Reading an antibody interface on GrpE, step by step

The target is the nucleotide exchange factor GrpE from Phytoplasma, a partner of the chaperone DnaK. The binder is an antibody Fv, a heavy-chain and a light-chain variable domain. Structures and outcomes alike are computed, not measured: each verdict on binding reflects how a structure prediction model judges the interface. Whether any of these designs binds in reality is unknown.

Target sequence: MNKLKLQLEQQKKEFDEQILKNQAELINFKKRSKQQNIQDVKYASMNFIGDLLMPLEQLEKVLEYSTDNELLKKYLSGFRMIQQQIQNVLQTEGVEEIKALDKIFDPALHHAIETISDRKKPNKTNLKVLQKGYLYKEKILRPAMVQVNEWSDENGKN

Starting design, heavy chain then light chain: VH: QVQLQQSGPEDVKPGASVKISCKASGYSITSGFYFWNWVKQSPGKGLEWLAHIFSSEITNYNPSLKSRATLTVDKSSSTVYLELRSLTSEDSSVYYCARTDTRGGSFGMDYWGQGTTVTVSS VL: DIVMTQTPSSLPVSLGDQASISCRSSQSLSKSNVQSYLEWYLQKPGQSPKLLIYKVSNRASGVPDRFSGSGSGTDFTLKISRVEAEDLGIYYCFQYHVGRSTFGAGTKLELK

The predicted pose of the binder on its target:
Amino acid sequence: MNKLKLQLEQQKKEFDEQILKNQAELINFKKRSKQQNIQDVKYASMNFIGDLLMPLEQLEKVLEYSTDNELLKKYLSGFRMIQQQIQNVLQTEGVEEIKALDKIFDPALHHAIETISDRKKPNKTNLKVLQKGYLYKEKILRPAMVQVNEWSDENGKN
Amino acid sequence: QVQLQQSGPEDVKPGASVKISCKASGYSITSGFYFWNWVKQSPGKGLEWLAHIFSSEITNYNPSLKSRATLTVDKSSSTVYLELRSLTSEDSSVYYCARTDTRGGSFGMDYWGQGTTVTVSS
Amino acid sequence: DIVMTQTPSSLPVSLGDQASISCRSSQSLSKSNVQSYLEWYLQKPGQSPKLLIYKVSNRASGVPDRFSGSGSGTDFTLKISRVEAEDLGIYYCFQYHVGRSTFGAGTKLELK
Repeated sequence: MNKLKLQLEQQKKEFDEQILKNQAELINFKKRSKQQNIQDVKYASMNFIGDLLMPLEQLEKVLEYSTDNELLKKYLSGFRMIQQQIQNVLQTEGVEEIKALDKIFDPALHHAIETISDRKKPNKTNLKVLQKGYLYKEKILRPAMVQVNEWSDENGKN
Repeated sequence: QVQLQQSGPEDVKPGASVKISCKASGYSITSGFYFWNWVKQSPGKGLEWLAHIFSSEITNYNPSLKSRATLTVDKSSSTVYLELRSLTSEDSSVYYCARTDTRGGSFGMDYWGQGTTVTVSS
Repeated sequence: DIVMTQTPSSLPVSLGDQASISCRSSQSLSKSNVQSYLEWYLQKPGQSPKLLIYKVSNRASGVPDRFSGSGSGTDFTLKISRVEAEDLGIYYCFQYHVGRSTFGAGTKLELK
């Protein structure tokens, strides 16, 4: 009788401990789920902004066109103002250009799509930005596509 | 729904040229996040990377192609083309197109076409 | 050119075994510094290759966590913690370098 009561008391204690552990696990799961939802909302526009980058880049290329026609210059100037307004909207939303020109190549932010070997210029440095890269808030939207200057080990120094 | 559909098999004679297409379908993927690769697989052999083309139309070619290849892209149809010229029996292979997705700093050829068999025989 | 040497060329296993595939580069990938990405692909019979691992150790979308990549410098490894039947095929390592990307010769993972 007394040994059986002790066994029941121990089982109840173990069961109560498991209930507390399960309650703690549920609270932790709810906390993690809320944090995931906050991240999902924070980055909800990421795919839309990414899809917008190519049309905007095509517009930028058209607006860089040089011409002697004064009427065409005036029209291009008006469209450049509209382009700047769009860029300002993106910047306010948290889109930031990766400044890659003349920087040391960083594989976390840049992709090399051309290489050259010019000993008159710094080694492992981005000499051209061939396609702009962007950050969206704290995430990489896409890397900058760059031309990198790279000397061979036989002829160059790091 | 996203897939890469390649053109059908080619039977050609030595010295001829072929032009293989690779069309992306499903969601629009012309956003500048992707670039396209071509990969060769000879019978009983492994894989050989041949070339890639970016949305900027910049291309890089494996020197093994000896300037016999040209990549082009049609952005309006999301189609990439590989043209191979002056074919020999060594060019008899399966040719894959594959896209690389750079979004979020990812990398790697994440979608592959079904392959296009090219047979060069006299 | 950067030569990628895979070992073994053939790896017979039983289902549930651990498997380890080695890939060695002829030059240090971390020292080249321009853009050297180490990737792993699986090609099952009659199928196109599939990306498993990018940038040495990152699993591609939908790849089970029994696959892991590691390594640095010249030595890289793909591990499968418990081989399943769907894992059988030819594994290729691949290094991305502008204009000079190369595959290893492949490792066939097959049943004993």

Residues are numbered sequentially along each chain. In the modelled starting pose, the heavy chain reaches a helical stretch of the target around Gly50 and Met54 and strands that include His111, Ile113, Gln131 and Leu141. Its Phe33 packs against target Gly50, Leu141 and Arg142, while Phe54 and Ile58 cover target Ile113. The light chain sits beside it, with Gln35 and Tyr37 near target Phe105, Pro107, His111 and Ala112, and Val34 against target Val148 and Glu150. This design is the first reference, and each step edits whatever the reference is at that point.

Step 1.
Q: Three edits come together: heavy-chain G32L and R103K, and light-chain S32V. The backbone of Gly32, in CDR-H1, hydrogen-bonds to target Gln131; Arg103, in CDR-H3, only grazes target Asn47 and Leu141; light-chain Ser32, in CDR-L1, has no lasting contact. Which direction does the affinity for the target move?
A: Downward, the model predicts, so the reference stays. The new side chains have no reliable modelled placement, so the contacts can't say which edit is at fault. Possibly leucine's bulk is unwelcome where glycine had no side chain.

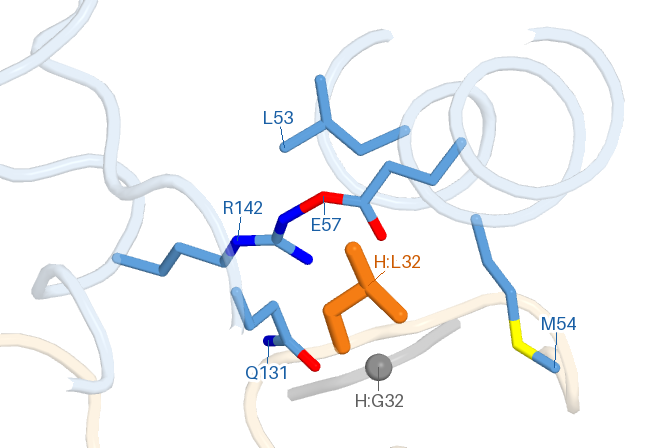
Heavy-chain G32L laid onto the earlier design's pose, with the old side chain in gray, the new one in orange and target Leu53, Met54, Glu57, Gln131 and Arg142 in blue. Only one of the repeated predictions is pictured each time, with dashes for its possible hydrogen bonds; the discussion ignores those that don't recur across predictions.

Step 2.
Q: The edit is heavy-chain G104N, in CDR-H3. Gly104 pairs backbone to backbone with target Ile140 and Leu141. Can the G104N variant out-bind the reference?
A: No, it ties in the prediction, and the reference stays. Asn104 holds no steady contact, and light-chain Gln35 stops packing on target Ala112. The contacts alone would suggest a loss, so they don't explain the tie.

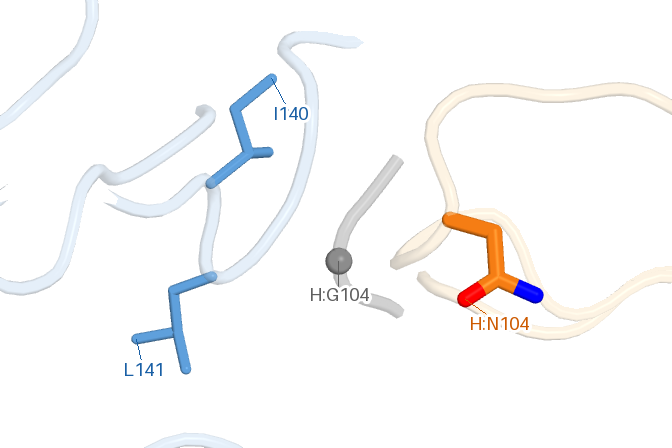
Heavy-chain G104N beside target Ile140 and Leu141.

Step 3.
Q: Consider heavy-chain I58V with light-chain K31F. Ile58, in CDR-H2, packs on target Ile113, Glu114 and Leu130; Lys31, in CDR-L1, just brushes target Lys124. Does the pair raise, lower, or preserve binding to the target?
A: It preserves it, by the model's estimate, and the reference stays. Val58 keeps only Ile113, while Phe31 now packs on target Phe105, Lys124 and Val148. The whole pose shifts, gaining some contacts and losing others. Perhaps the broad aromatic ring offsets what the shorter valine gives up.

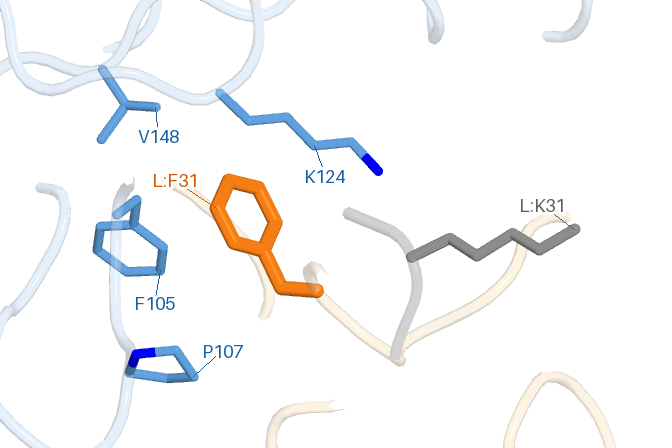
Light-chain K31F, with the old binder laid onto the new pose, near target Phe105, Pro107, Lys124 and Val148.

Step 4.
Q: The edit is heavy-chain S106N, in CDR-H3, where Ser106 makes only a glancing contact with target His111. May I ask you to tell me whether the S106N variant binds the target less or more avidly than the reference?
A: Equally avidly, as predicted, so the reference stays. Asn106 finds no steady partner, and light-chain Gln35 again loses its packing on target Ala112. One polar side chain replaces another where little was being touched, which may be why little changes.

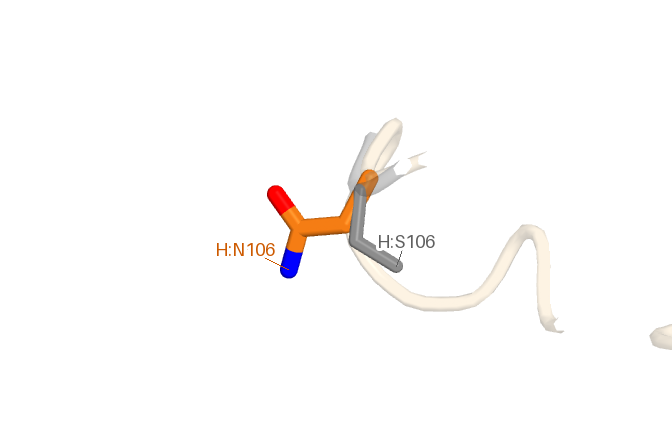
Heavy-chain S106N, with no target residue close enough to be drawn.

Step 5.
Q: Three heavy-chain edits arrive at once: S31T, I58N and R103K. Ser31, in CDR-H1, lightly touches target Gly50, Asp51 and Met54; Ile58 packs on target Ile113, Glu114 and Leu130; Arg103 grazes target Asn47 and Leu141. Which direction does the affinity for the target move?
A: Downward, and by a wide margin in the prediction; the reference stays. No trustworthy placement emerges for the new residues. Trading greasy Ile58 for a shorter polar side chain may contribute, but the three edits can't be separated.

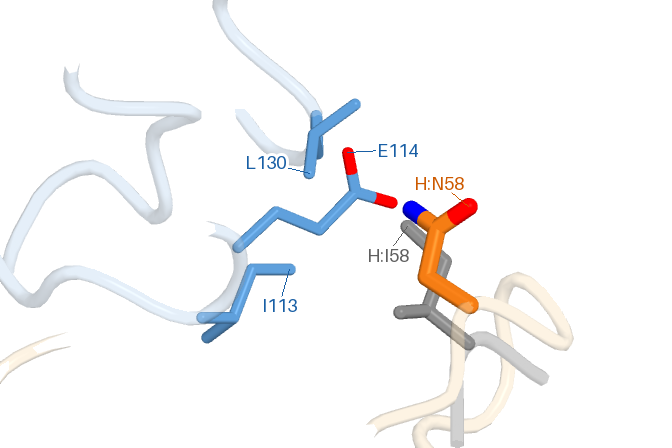
Heavy-chain I58N near target Ile113, Glu114 and Leu130.

Step 6.
Q: Now heavy-chain F35Y and I58K are made together. Phe35, in CDR-H1, has no steady contact with the target, and Ile58 packs on target Ile113, Glu114 and Leu130. Can the F35Y and I58K variant out-bind the reference?
A: Yes, it can, according to the model, and it becomes the new reference. Tyr35 both packs on and hydrogen-bonds to target His111. Lys58 gives up Ile113 and Leu130 but packs on Glu114, where opposite charges may help. Elsewhere, heavy-chain Phe107 reaches target Pro143 and light-chain His97 hydrogen-bonds to target Glu150. The credit belongs to the pair.

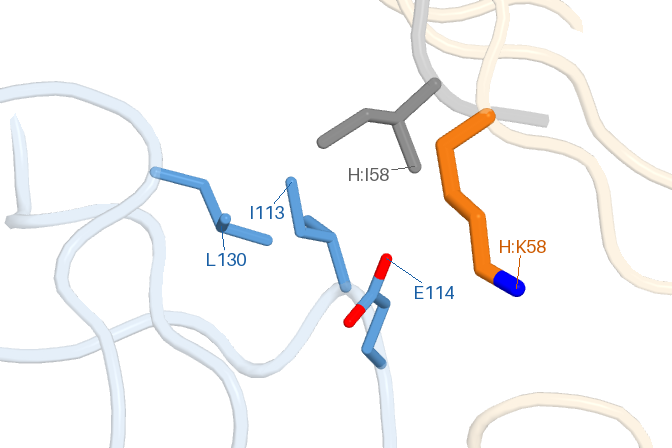
Heavy-chain I58K near target Ile113, Glu114 and Leu130.

Step 7.
Q: Consider heavy-chain G104I. In the present reference, Gly104 pairs backbone to backbone with target Leu141. Does the edit raise, lower, or preserve binding to the target?
A: It lowers it, steeply, in the prediction, and the reference stays. Ile104 has no dependable modelled position. Asparagine was tolerated here in an earlier background, so any side chain at all is not the problem; isoleucine's branched, greasy bulk may be.

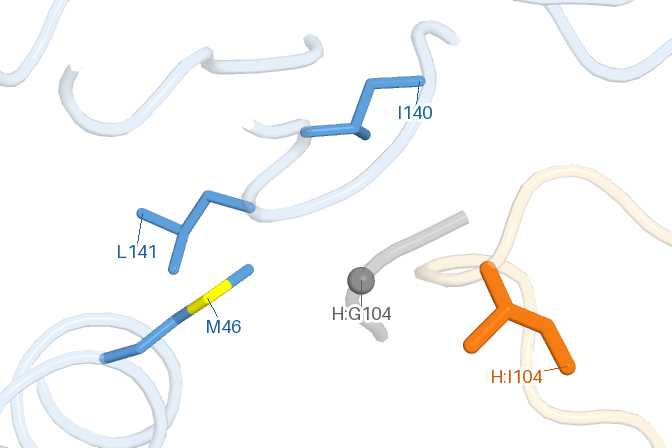
Heavy-chain G104I laid onto the earlier design's pose, near target Met46, Ile140 and Leu141.

Step 8.
Q: Three heavy-chain edits come together: S56G in CDR-H2, and D101N and T102I in CDR-H3. Ser56 and Asp101 touch nothing steadily, while Thr102 packs on target Pro143 and Met145. May I ask you to tell me whether this variant binds the target less or more avidly than the reference?
A: More avidly, and by a large predicted margin; it becomes the new reference. Ile102 keeps Pro143 and Met145, and its larger greasy surface plausibly suits them better. Gly56 and Asn101 still touch nothing steadily. Tyr35 now also packs on target Ile113 and Met145, and His52 on Ile113, while Lys58 loses Glu114 and Phe107 loses Pro143. The gain can't be assigned to one edit.

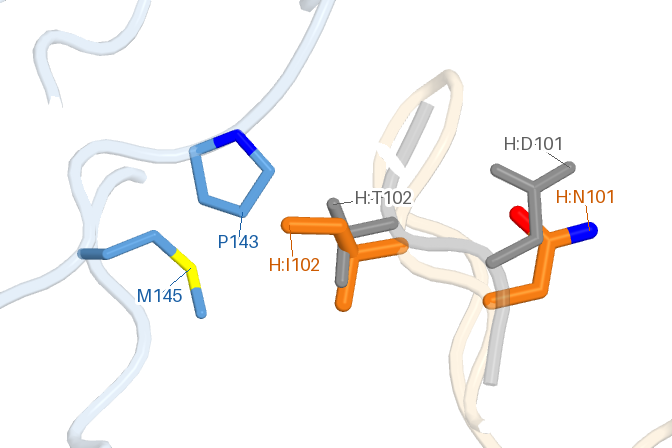
Heavy-chain T102I and D101N near target Pro143 and Met145.

Step 9.
Q: The edits are heavy-chain S31R and R103S with light-chain Y96D. Ser31 barely meets target Met54. Arg103 now forms a salt bridge with target Asp51 and hydrogen-bonds to the backbone of Asn47. Tyr96, in CDR-L3, packs on target His111 and hydrogen-bonds to the backbone of Ala112. Which direction does the affinity for the target move?
A: Downward, far downward, in the model's view, and the reference stays. The new residues can't be placed reliably. Serine has no charge with which to keep the salt bridge, a likely cost, though the three edits share the blame.

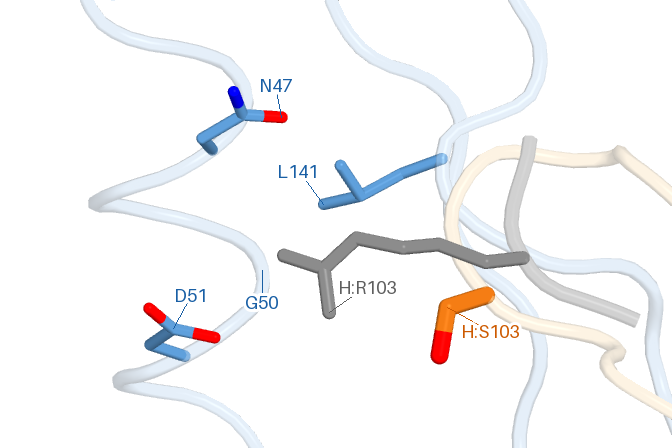
Heavy-chain R103S near target Asn47, Gly50, Asp51 and Leu141.

Step 10.
Q: The edit is light-chain Q35N, in CDR-L1. Gln35 packs on target Phe105, His111 and Ala112 and hydrogen-bonds to His111. Can the Q35N variant out-bind the reference?
A: No, it ties, as far as the model can tell, and the reference stays. Asn35, one carbon shorter, keeps none of those contacts steadily. Why losing them costs nothing is not explained by the contacts.

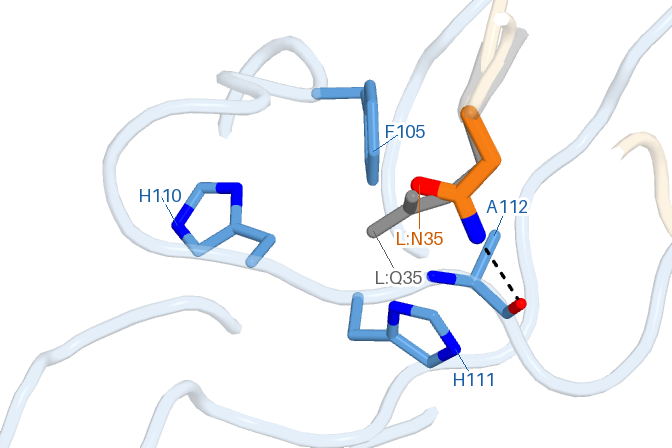
Light-chain Q35N near target Phe105, His110, His111 and Ala112.

Step 11.
Q: Consider heavy-chain F33Q with light-chain Y37I and R100M. Phe33, in CDR-H1, packs on target Gly50 and Arg142; Tyr37, in CDR-L1, packs on target Pro107 and hydrogen-bonds to its backbone; Arg100, in CDR-L3, skims target Glu150. Do these edits raise, lower, or preserve binding to the target?
A: They lower it, the model predicts, and the reference stays. Gln33 keeps Arg142 but not Gly50, Ile37 only skims His111, and Met100 touches nothing steadily. Isoleucine can't make the hydrogen bond tyrosine made, one likely loss among several.

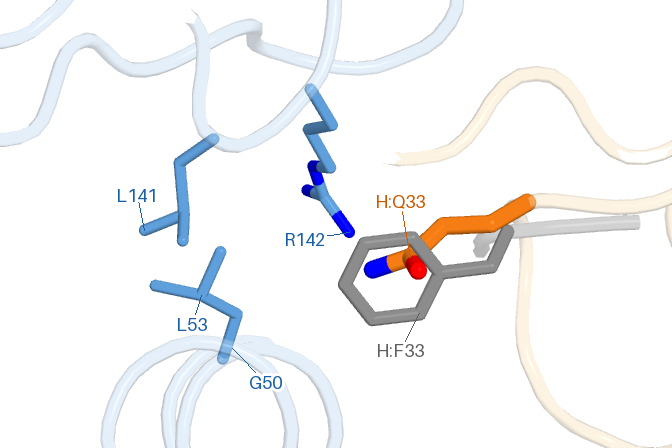
Heavy-chain F33Q near target Gly50, Leu53, Leu141 and Arg142.

Step 12.
Q: Two heavy-chain edits in CDR-H1 come together: F33L and Y35H. Phe33 packs on target Gly50 and Arg142. Tyr35 hydrogen-bonds to target His111 and packs on His111, Ile113 and Met145. May I ask you to tell me whether this variant binds the target less or more avidly than the reference?
A: Less avidly, by prediction, and the reference stays. Leu33 packs on Gly50 and Leu141. His35 keeps Met145 and hydrogen-bonds to Gln131, but loses His111 and Ile113. The smaller ring may cover less of this patch, though F33L may share the cost.

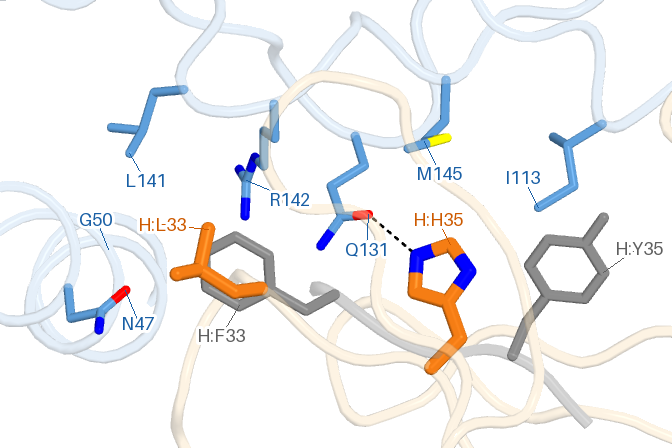
Heavy-chain F33L and Y35H near target Asn47, Gly50, Ile113, Gln131, Leu141, Arg142 and Met145.

Step 13.
Q: The edit is heavy-chain F107L, in CDR-H3, where Phe107 packs on target His111. Which direction does the affinity for the target move?
A: Upward, in the prediction, and the variant becomes the new reference. Leu107 itself has no steady contact. Instead, heavy-chain Ile102 packs on His111 and Ser106 hydrogen-bonds to it, while light-chain Gln35 loses its hydrogen bond there. The smaller side chain may leave room for its neighbours.

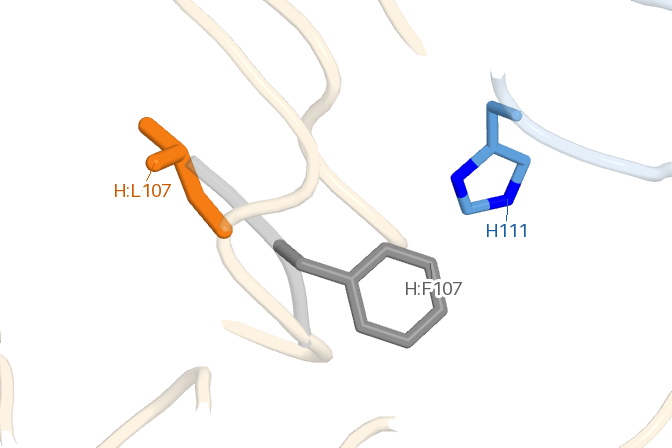
Heavy-chain F107L near target His111.

Step 14.
Q: The edit is heavy-chain Y35S. Tyr35 hydrogen-bonds to target His111 and packs on His111, Ile113 and Met145. Can the Y35S variant out-bind the reference?
A: No, it falls far short in the prediction, and the reference stays. Ser35 touches nothing steadily. His52 loses its contacts with target Ile113 and Ile102 leaves His111, although Leu107 now packs there. Serine is probably too small to replace the aromatic ring.

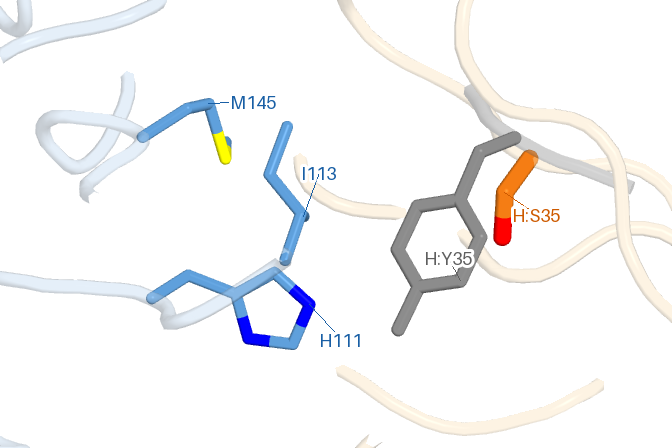
Heavy-chain Y35S near target His111, Ile113 and Met145.

Step 15.
Q: Consider heavy-chain G32K. The backbone of Gly32 hydrogen-bonds to target Gln131. Does the edit raise, lower, or preserve binding to the target?
A: It lowers it greatly, by the model's reckoning, and the reference stays. The pose changes, and Lys32 lies close to target Lys61. Repulsion between two positive charges is a likely contributor.

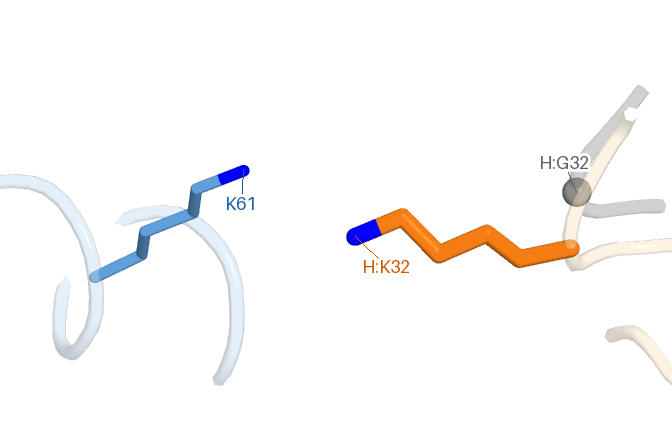
Heavy-chain G32K, with the old binder laid onto the new pose, near target Lys61.

The best design overall is therefore the one from step 13, predicted to bind far better than the start. It carries heavy-chain F35Y, S56G, I58K, D101N, T102I and F107L.

Final design, heavy chain then light chain: VH: QVQLQQSGPEDVKPGASVKISCKASGYSITSGFYYWNWVKQSPGKGLEWLAHIFSGEKTNYNPSLKSRATLTVDKSSSTVYLELRSLTSEDSSVYYCARTNIRGGSLGMDYWGQGTTVTVSS VL: DIVMTQTPSSLPVSLGDQASISCRSSQSLSKSNVQSYLEWYLQKPGQSPKLLIYKVSNRASGVPDRFSGSGSGTDFTLKISRVEAEDLGIYYCFQYHVGRSTFGAGTKLELK

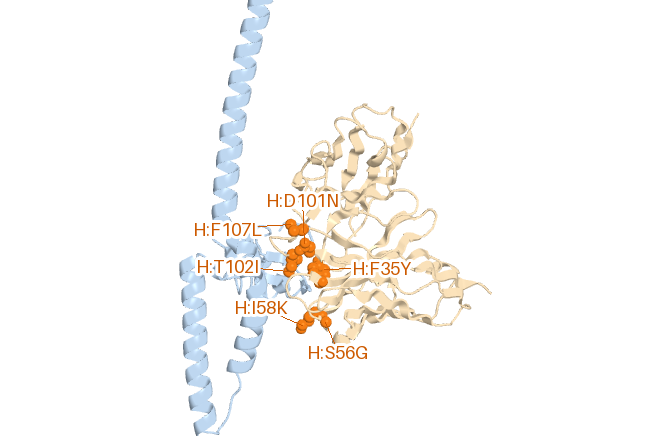
The whole final complex, with the target in pale blue, the binder in pale orange and the side chains that differ from the start as orange spheres.

What this target wants from a binder

The predictions favor a heavy chain centred on target His111, Ile113 and Met145. Position 35 has the clearest need: a tyrosine, which can pack and hydrogen-bond at once. Serine alone is predicted to cost a great deal, and histidine does worse in company with F33L. Beside it, position 102 appears to suit a greasy isoleucine, though that edit was tested only with two others. Position 107 favors leucine over phenylalanine, apparently through its neighbours.

Glycine is the safest choice at heavy-chain position 32: lysine alone is strongly disfavored, and leucine appears in a losing trio. At 104, glycine or asparagine is tolerated, but isoleucine is best avoided. Arg103 is worth keeping for its charge opposite target Asp51, although every replacement was tested alongside other edits. Lysine at 58 sits in a winning pair, valine in a tying pair and asparagine in a losing trio, so its own value is uncertain.

Phe33 and light-chain Tyr37 and Tyr96 also look worth keeping, with the same caution, since their replacements came only in losing groups. Light-chain position 35 is more forgiving, as asparagine ties with glutamine. A steady contact is thus a clue to what matters, not proof.